Q: A tryptophan sits among the helices of this binding site, alongside several other aromatic side chains. The target is an ECF-subfamily RNA polymerase sigma-70 factor from Flammeovirgaceae, possibly just one domain of it, and the binder is a nanobody.

Target sequence: MINEALLDNFLKGDHYAFRIVFEAYSPRVYGMCYGYFKSREDSEELVQDIFVKLWKYRANIDVTRGVEAYLFRMTKNEIINKIRKSELQTVGYSNVESQLYQEENPEEITDFKFKSEKVKTLIEELPEKSKAVFIARRMENKSNKEVAEEFGLSIKTVENHMTRALSFLRKRMVEEDIMIWIVIWCCSQDFFKNL

Starting nanobody: QVKLQQSGGGLVQPGGSLRLSCAASESFTGLNLMGWYRQAPGNQRELVATIFNNGAIYYADSVKGRFTISRDNAKNTVYLQMNNLEPGDTAVYYCNLYLFYIHRPNEEYWGQGTQVTVSS

Here is the predicted structure of the unmutated complex.
Amino acid sequence: MINEALLDNFLKGDHYAFRIVFEAYSPRVYGMCYGYFKSREDSEELVQDIFVKLWKYRANIDVTRGVEAYLFRMTKNEIINKIRKSELQTVGYSNVESQLYQEENPEEITDFKFKSEKVKTLIEELPEKSKAVFIARRMENKSNKEVAEEFGLSIKTVENHMTRALSFLRKRMVEEDIMIWIVIWCCSQDFFKNL
Amino acid sequence: QVKLQQSGGGLVQPGGSLRLSCAASESFTGLNLMGWYRQAPGNQRELVATIFNNGAIYYADSVKGRFTISRDNAKNTVYLQMNNLEPGDTAVYYCNLYLFYIHRPNEEYWGQGTQVTVSS
């Protein structure tokens, strides 16, 4: 799809190469953003910001890993950054935001994959009812009302299952931003696979 | 349907200056690229300069340092300031707009063309 010559032209600032890269990958990037934000407008805005950053930082792309790997990692980082601002309600900037504009290294890639797989494993360890509710809410993107109707539960009971599932994951992950890793897991499973 | 209305151009002596303008009939919220191409008689249309709505710019090597592209997003207008003009710059100049879409084919629009003549 993206050949070596096109990648070379993209790295040199060729605007035609940018058009092709955008056409090839923007639906996948959109699917990742939409999987969490459930807003066409917010997702489209984030896609544009991501591709502008890809263009701006094109010199940092590791040619051995290619533009696709770099783009998807950048996308995950931008999703994480937006979630942190929303969930934590903080105005301050963290070291995480400064790292989003840096080239990734092998240790960060390995840690990222390890944490993502750990969240997957912990989700599998949830009590069976809570796991089913959690998957329906986060992977299948159903509302609390939809899940309540499907499982024959009250909306409050669905909310309680979600709260307990998140508490379970936070206790076992020891990560302050477990929600970020849940979103990454959902994006990689739900919308990325369907693109 | 988007329309691109060009203005400016004309006849100028070598070393002179001209400014081209191109106004789009509509505003755009998504990522878009405006720019200028030119075509001399007997030649293929060639890229001169482009500018994204976020301000990122590209120039062809033949015009670097002599031409300046800018845009006013509030007016949906792109400008090309052409300085130190040479006879080789003689061509019809076309405004171009490229709209990036995620879920449907991208769209491309062209202006009507503006003659620039640099007479020796």

How do they fit together?

A: Every structure and binding outcome here is a computational prediction, with no assay behind it. Numbering runs sequentially along each chain, without an antibody scheme. The nanobody's CDR1 touches target H15, F22 and Q48, and CDR2 meets target F18 and V52. CDR3 stretches from target F18 and R19 across to Y30 and V47. Each design is compared with the parent sequence, meaning the best one so far.

Q: Is I102L, in CDR3, something I'd regret ordering?

A: Probably; predicted binding gets worse. Leucine touches the same target residues as isoleucine, S26, Y30, E44 and V47, and binder H103 even gains contacts with target R40 and E44. The contacts don't explain the loss, though isoleucine's branching may fit better.

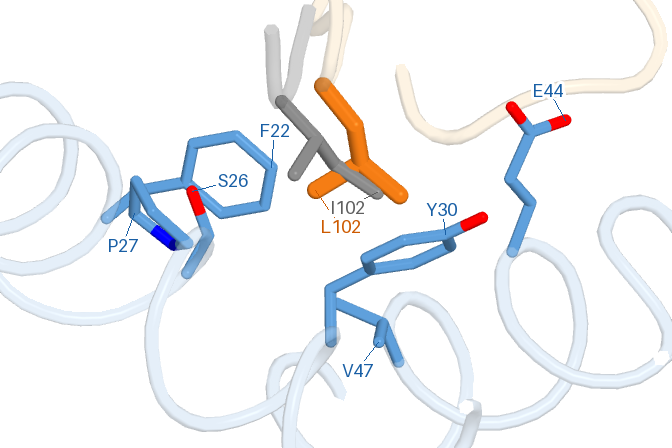
I102L beside target S26, Y30, E44 and V47, with the old side chain gray, the new one orange and target residues blue. Throughout, dashed lines are the polar contacts of just the one model drawn; the text follows the consensus of the predictions, so the two can differ.

Q: Is binding better after A56I, in CDR2, or not?

A: Not better; it is predicted to be about unchanged. Alanine has no consistent contact, while isoleucine reaches target V52 and K56. That extra hydrophobic surface apparently adds little, so alanine stays.

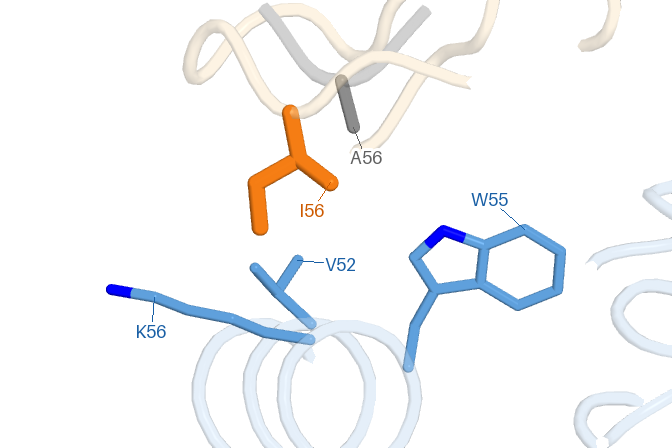
A56I with target V52, W55 and K56.

Q: Is the CDR3 variant F100P predicted to bind less well than the parent sequence?

A: Yes, weaker binding is predicted. Phenylalanine lies against target F18, R19 and F22, whereas proline keeps only F22. Binder L31 also loses target F22, and new contacts from binder L33 and Y58 don't compensate. Proline's small ring probably covers too little of this patch.

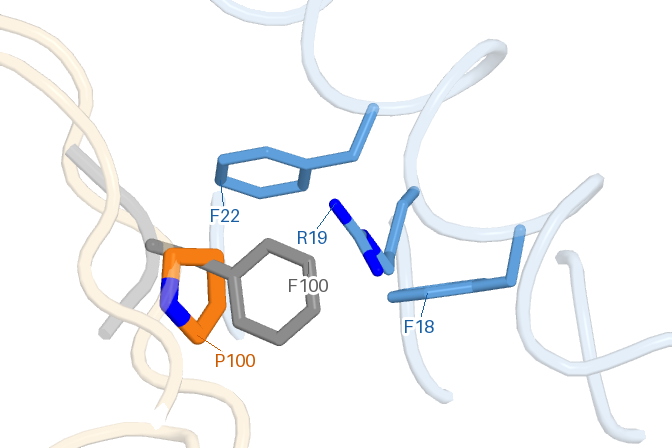
F100P with target F18, R19 and F22.

Q: What's Y58W, in CDR2, likely to do to binding?

A: Likely very little. Tyrosine only grazes target G13 and H15. Tryptophan hydrogen-bonds to the G13 backbone and rests against G13 and W55, while binder I102 picks up target P27. These additions bring no clear predicted benefit, and tyrosine stays.

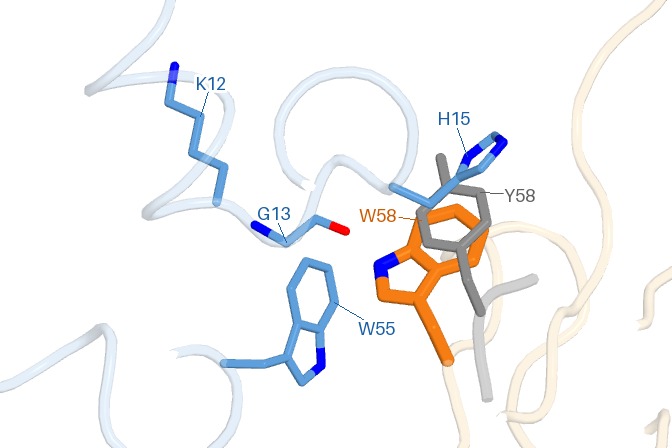
Y58W with target K12, G13, H15 and W55.

Q: Say we engineered I57T into CDR2. Gain, loss, or no real change in binding?

A: No real change is predicted. Neither isoleucine nor threonine makes lasting contact with the target, which is probably why the added polarity hardly matters. The parent sequence is still the starting one.

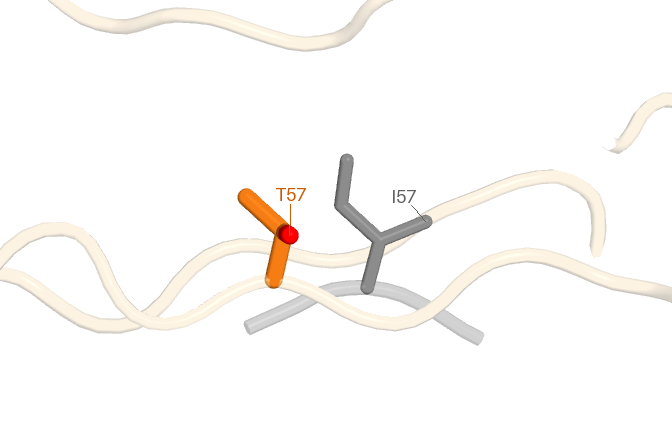
I57T, with no target residue near enough to be drawn.

Q: Would I regret ordering F52K, also in CDR2?

A: Probably; predicted binding gets much worse. Binder F52 rests against target F18, and with lysine there the nanobody has no reliable modelled position. A flexible, charged side chain is plausibly a poor substitute in an aromatic pairing.

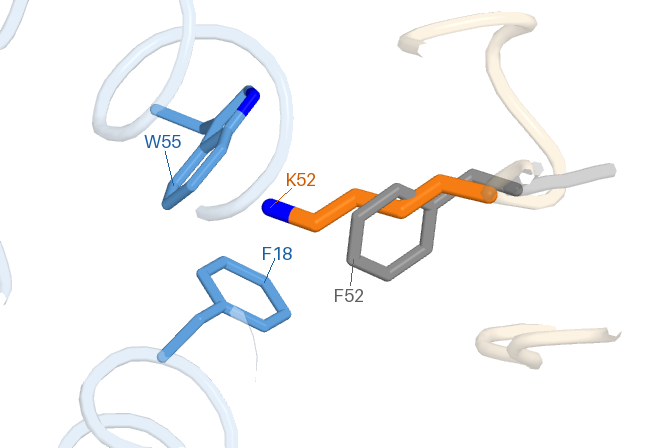
F52K, overlaid on the parent's pose, with target F18 and W55.

Q: Back in CDR3, is binding better after F100Y, or not?

A: Better, yes, in the prediction. Tyrosine keeps the ring contacts with target F18, R19 and F22, although binder L31 loses its backbone hydrogen bond to target Q48. The hydroxyl may suit a partly polar setting, but no new contact accounts for the gain. F100Y enters the parent sequence.

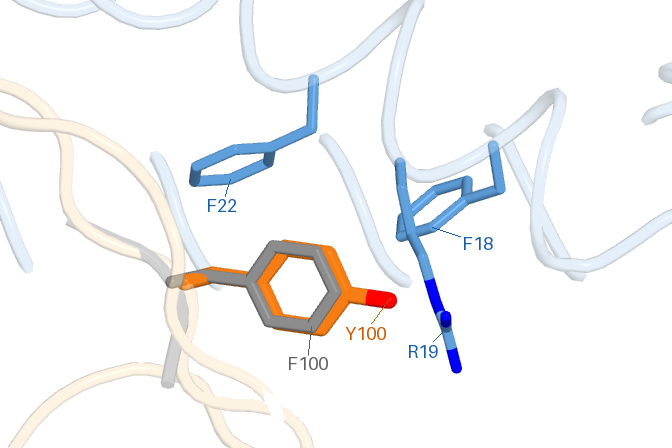
F100Y with target F18, R19 and F22.

Q: Is N106S, further along CDR3, expected to bind less well than this parent sequence?

A: No, comparable binding is expected. Asparagine only brushes target R19 and E23. Serine makes backbone hydrogen bonds with both and another hydrogen bond to E23, but binder E108 loses its salt bridge to R19. The effects may cancel, and the change isn't adopted here.

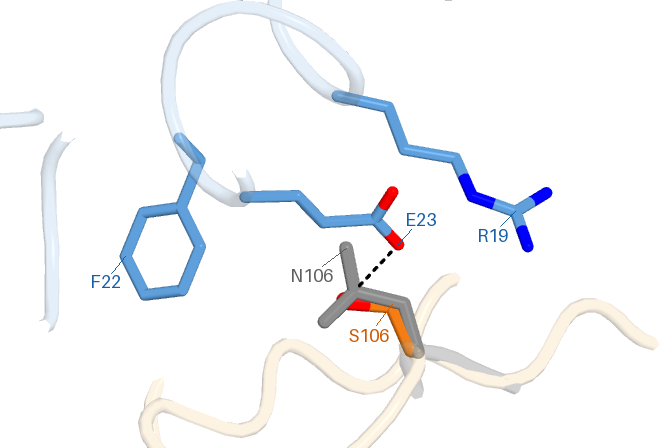
N106S with target R19, F22 and E23.

Q: What is Y100E likely to do to binding?

A: Likely diminish it severely. Tyrosine's contacts with target F18, R19 and F22 give way to a complex that can't be modelled with confidence. Glutamate might seem a partner for R19, but it removes the ring and brings charge near two phenylalanines. As with proline, the missing aromatic surface probably matters.

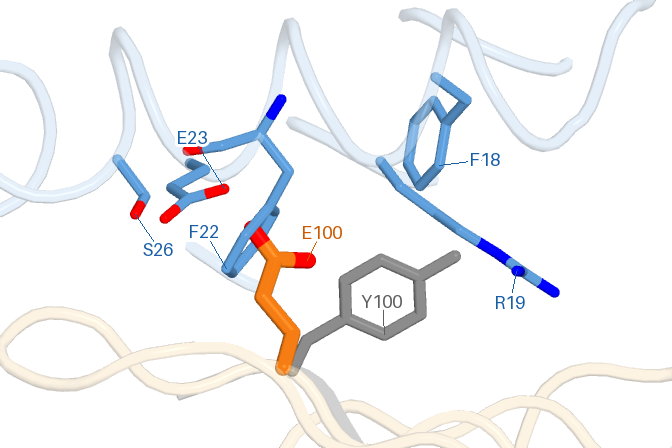
Y100E, overlaid on the parent's pose, with target F18, R19, F22, E23 and S26.

Q: Suppose we put H103F into CDR3. Gain, loss, or no real change?

A: A predicted gain. Histidine touches target Y30, while phenylalanine lies against both Y30 and P27. A less polar ring plausibly suits the surface that tyrosine and proline offer. H103F joins F100Y in the parent sequence.

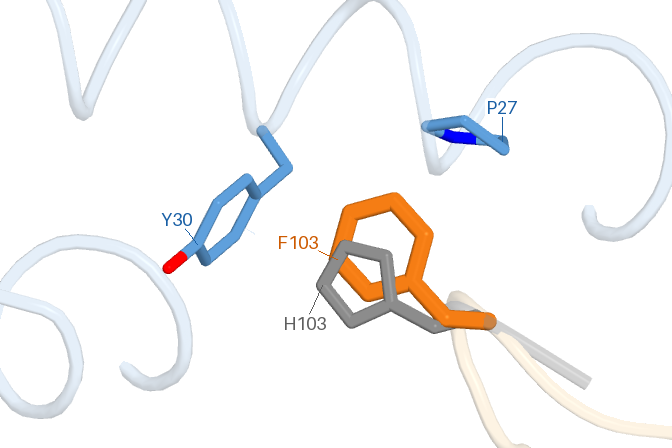
H103F with target P27 and Y30.

Q: Is the CDR3 combination Y98D, Y101R and I102L an order I'd regret?

A: Probably; computed binding falls sharply. In the parent sequence, Y98 rests on target R19, Y101 skims target F22 and S26, and I102 touches target S26, P27, Y30, E44 and V47. The variant has no dependable placement. I102L is unfavorable alone in the starting sequence, but the blame here can't be divided among the three.

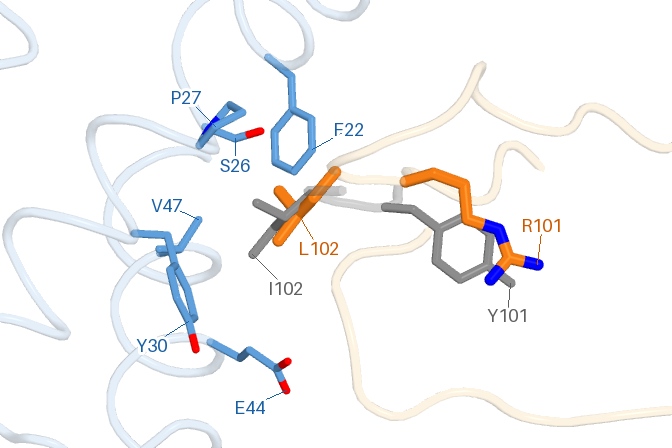
I102L and Y101R, overlaid on the parent's pose, with target F22, S26, P27, Y30, E44 and V47.

Q: Is binding better after L33A, Y58P and Y98L, one in each CDR, or not?

A: Not. It's predicted to be worse. Alanine gives up L33's contact with target H15. Position 58 also leaves H15, with proline touching target W55 and making backbone hydrogen bonds to target W55 and R58. L98 keeps target R19 and adds H15, but binder T29 and T50 lose hydrogen bonds to target Q48 and H15, respectively. Disruption around H15 may contribute, though no change is isolated.

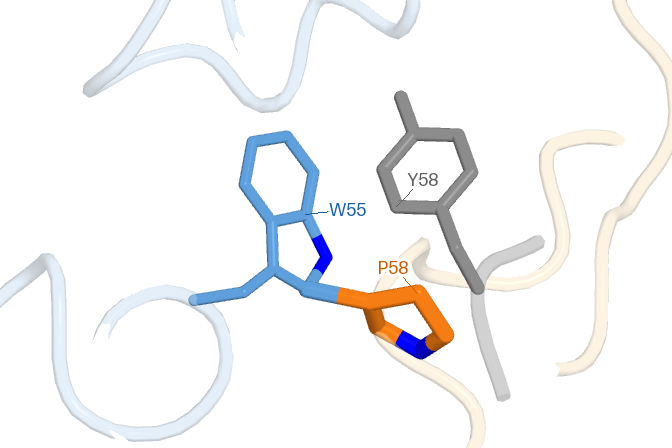
Y58P beside target W55, with the old binder overlaid on the new pose.

Q: Is weaker binding expected from Y98K alone?

A: Yes, far weaker binding is predicted. Tyrosine lies against target R19, while the lysine variant finds no convincing arrangement on the target. Losing the ring's contact could play a part, but without a trustworthy structure the cause is uncertain.

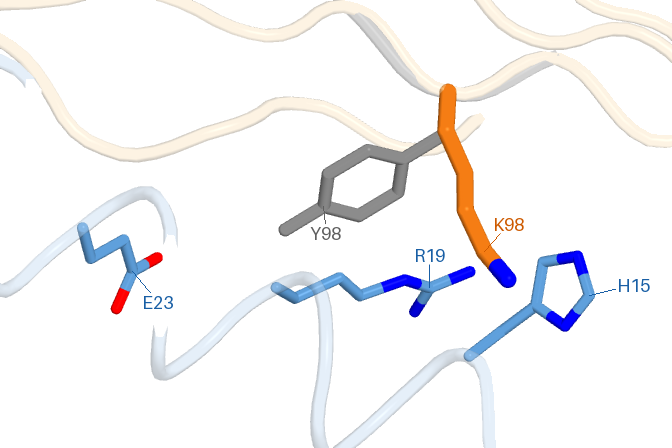
Y98K, overlaid on the parent's pose, with target H15, R19 and E23.

Q: What are A56V, Y98R and N106S together likely to do to binding?

A: Likely enhance it. Valine settles against target V52, which alanine only grazes. Arginine at 98 contacts target H15, in place of tyrosine's contact with R19. Asparagine at 106 already hydrogen-bonds to target E23 in this parent sequence; serine keeps that, adds a backbone bond and touches R19. Binder Y58 loses H15, and binder E108 loses its R19 salt bridge.

No single change can take the credit. Still, the contrast with Y98K suggests that positive charge at 98 isn't ruled out in itself. All three enter the parent sequence.

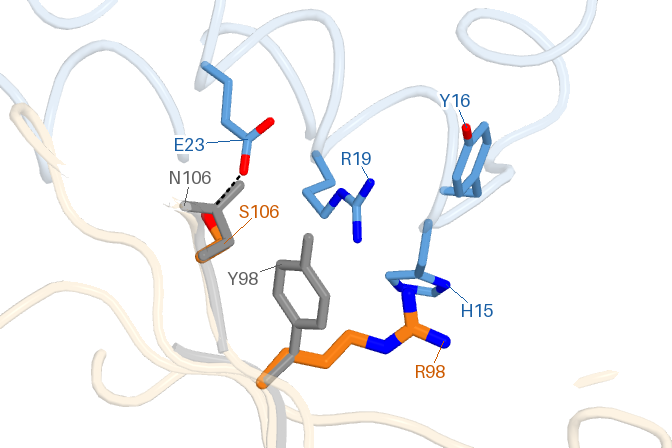
N106S and Y98R beside target H15, Y16, R19 and E23, with the old binder overlaid on the new pose.

Q: Say we engineered P105A into CDR3. Gain, loss, or no real change?

A: A large predicted loss. Proline only just reaches target E23, yet with alanine the binding geometry becomes uncertain. So light a contact hardly explains this; proline's rigid backbone may hold the loop in shape. It stays.

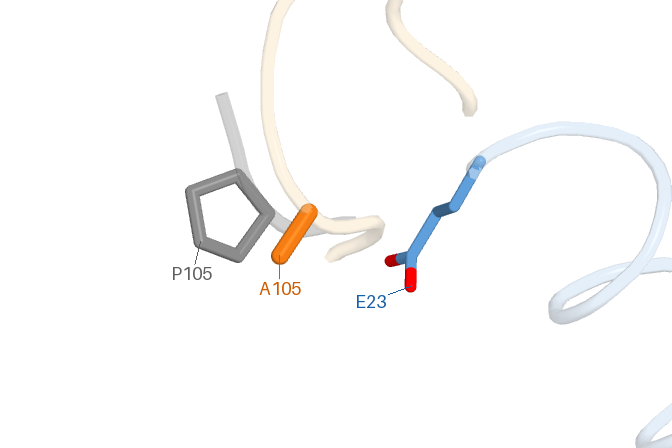
P105A, overlaid on the parent's pose, with target E23.

Q: Would I regret ordering L31F, in CDR1?

A: Probably; binding is predicted to drop steeply. Leucine nestles among target F18, F22 and Q48, and phenylalanine leaves no credible modelled complex. The space may be too tight for a larger, rigid ring, so leucine stays.

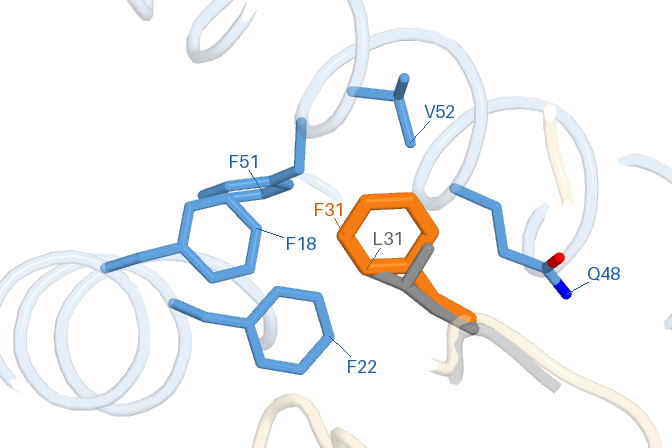
L31F, overlaid on the parent's pose, with target F18, F22, Q48, F51 and V52.

Q: Is binding better after S106K, in CDR3, or not?

A: Not. It's predicted to be far worse. Serine touches target R19 and hydrogen-bonds to E23, while the lysine variant can't be placed reliably. Although lysine could in principle pair with E23, its length and its charge near R19 may be unsuitable where the shorter, neutral serine and asparagine are accepted.

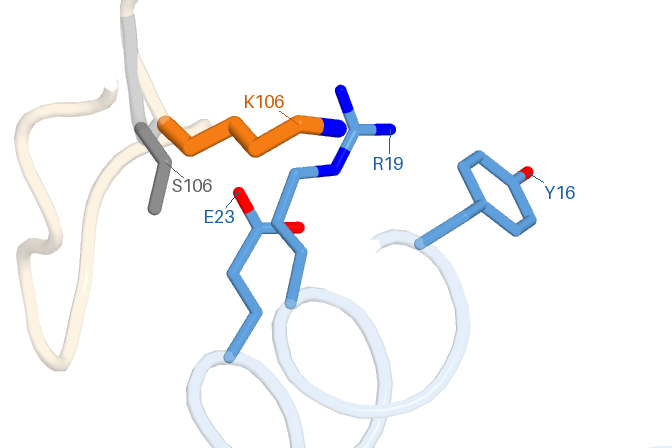
S106K, overlaid on the parent's pose, with target Y16, R19 and E23.

Q: Which design comes out best overall?

A: The one carrying A56V, Y98R, F100Y, H103F and N106S. It is predicted to bind far better than the starting nanobody, with a confidently modelled interface.

Final sequence: QVKLQQSGGGLVQPGGSLRLSCAASESFTGLNLMGWYRQAPGNQRELVATIFNNGVIYYADSVKGRFTISRDNAKNTVYLQMNNLEPGDTAVYYCNLRLYYIFRPSEEYWGQGTQVTVSS

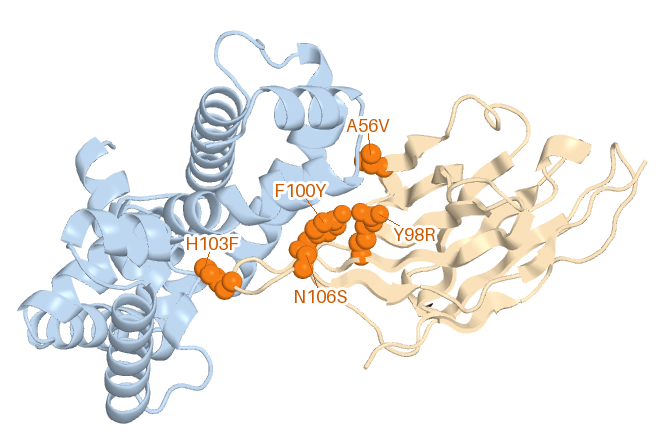
The whole final complex, with the target pale blue, the binder pale orange and side chains that differ from the start as orange spheres.

Q: So what does this target want from a binder?

A: The predictions favor well-fitted hydrophobic cover over target F18 and F22: leucine at binder position 31, phenylalanine at 52 and an aromatic ring at 100, preferably tyrosine. Binder F52 also reaches target V52 and the tryptophan, W55. Around target P27 and Y30, they favor isoleucine at 102 and phenylalanine at 103, which in the final design also touches target I180 and V183.

Beside target R19 and E23, they favor a small, neutral hydrogen-bonding residue at 106, preceded by proline. Binder L33, T50 and R98 surround target H15, though arginine at 98 is supported only in combination with V56 and S106.

They disfavor lysine at binder positions 52, 98 and 106, glutamate or proline at 100, phenylalanine at 31, leucine at 102 and alanine at 105. Extra contacts from larger side chains at 56 or 58 bring little predicted benefit by themselves.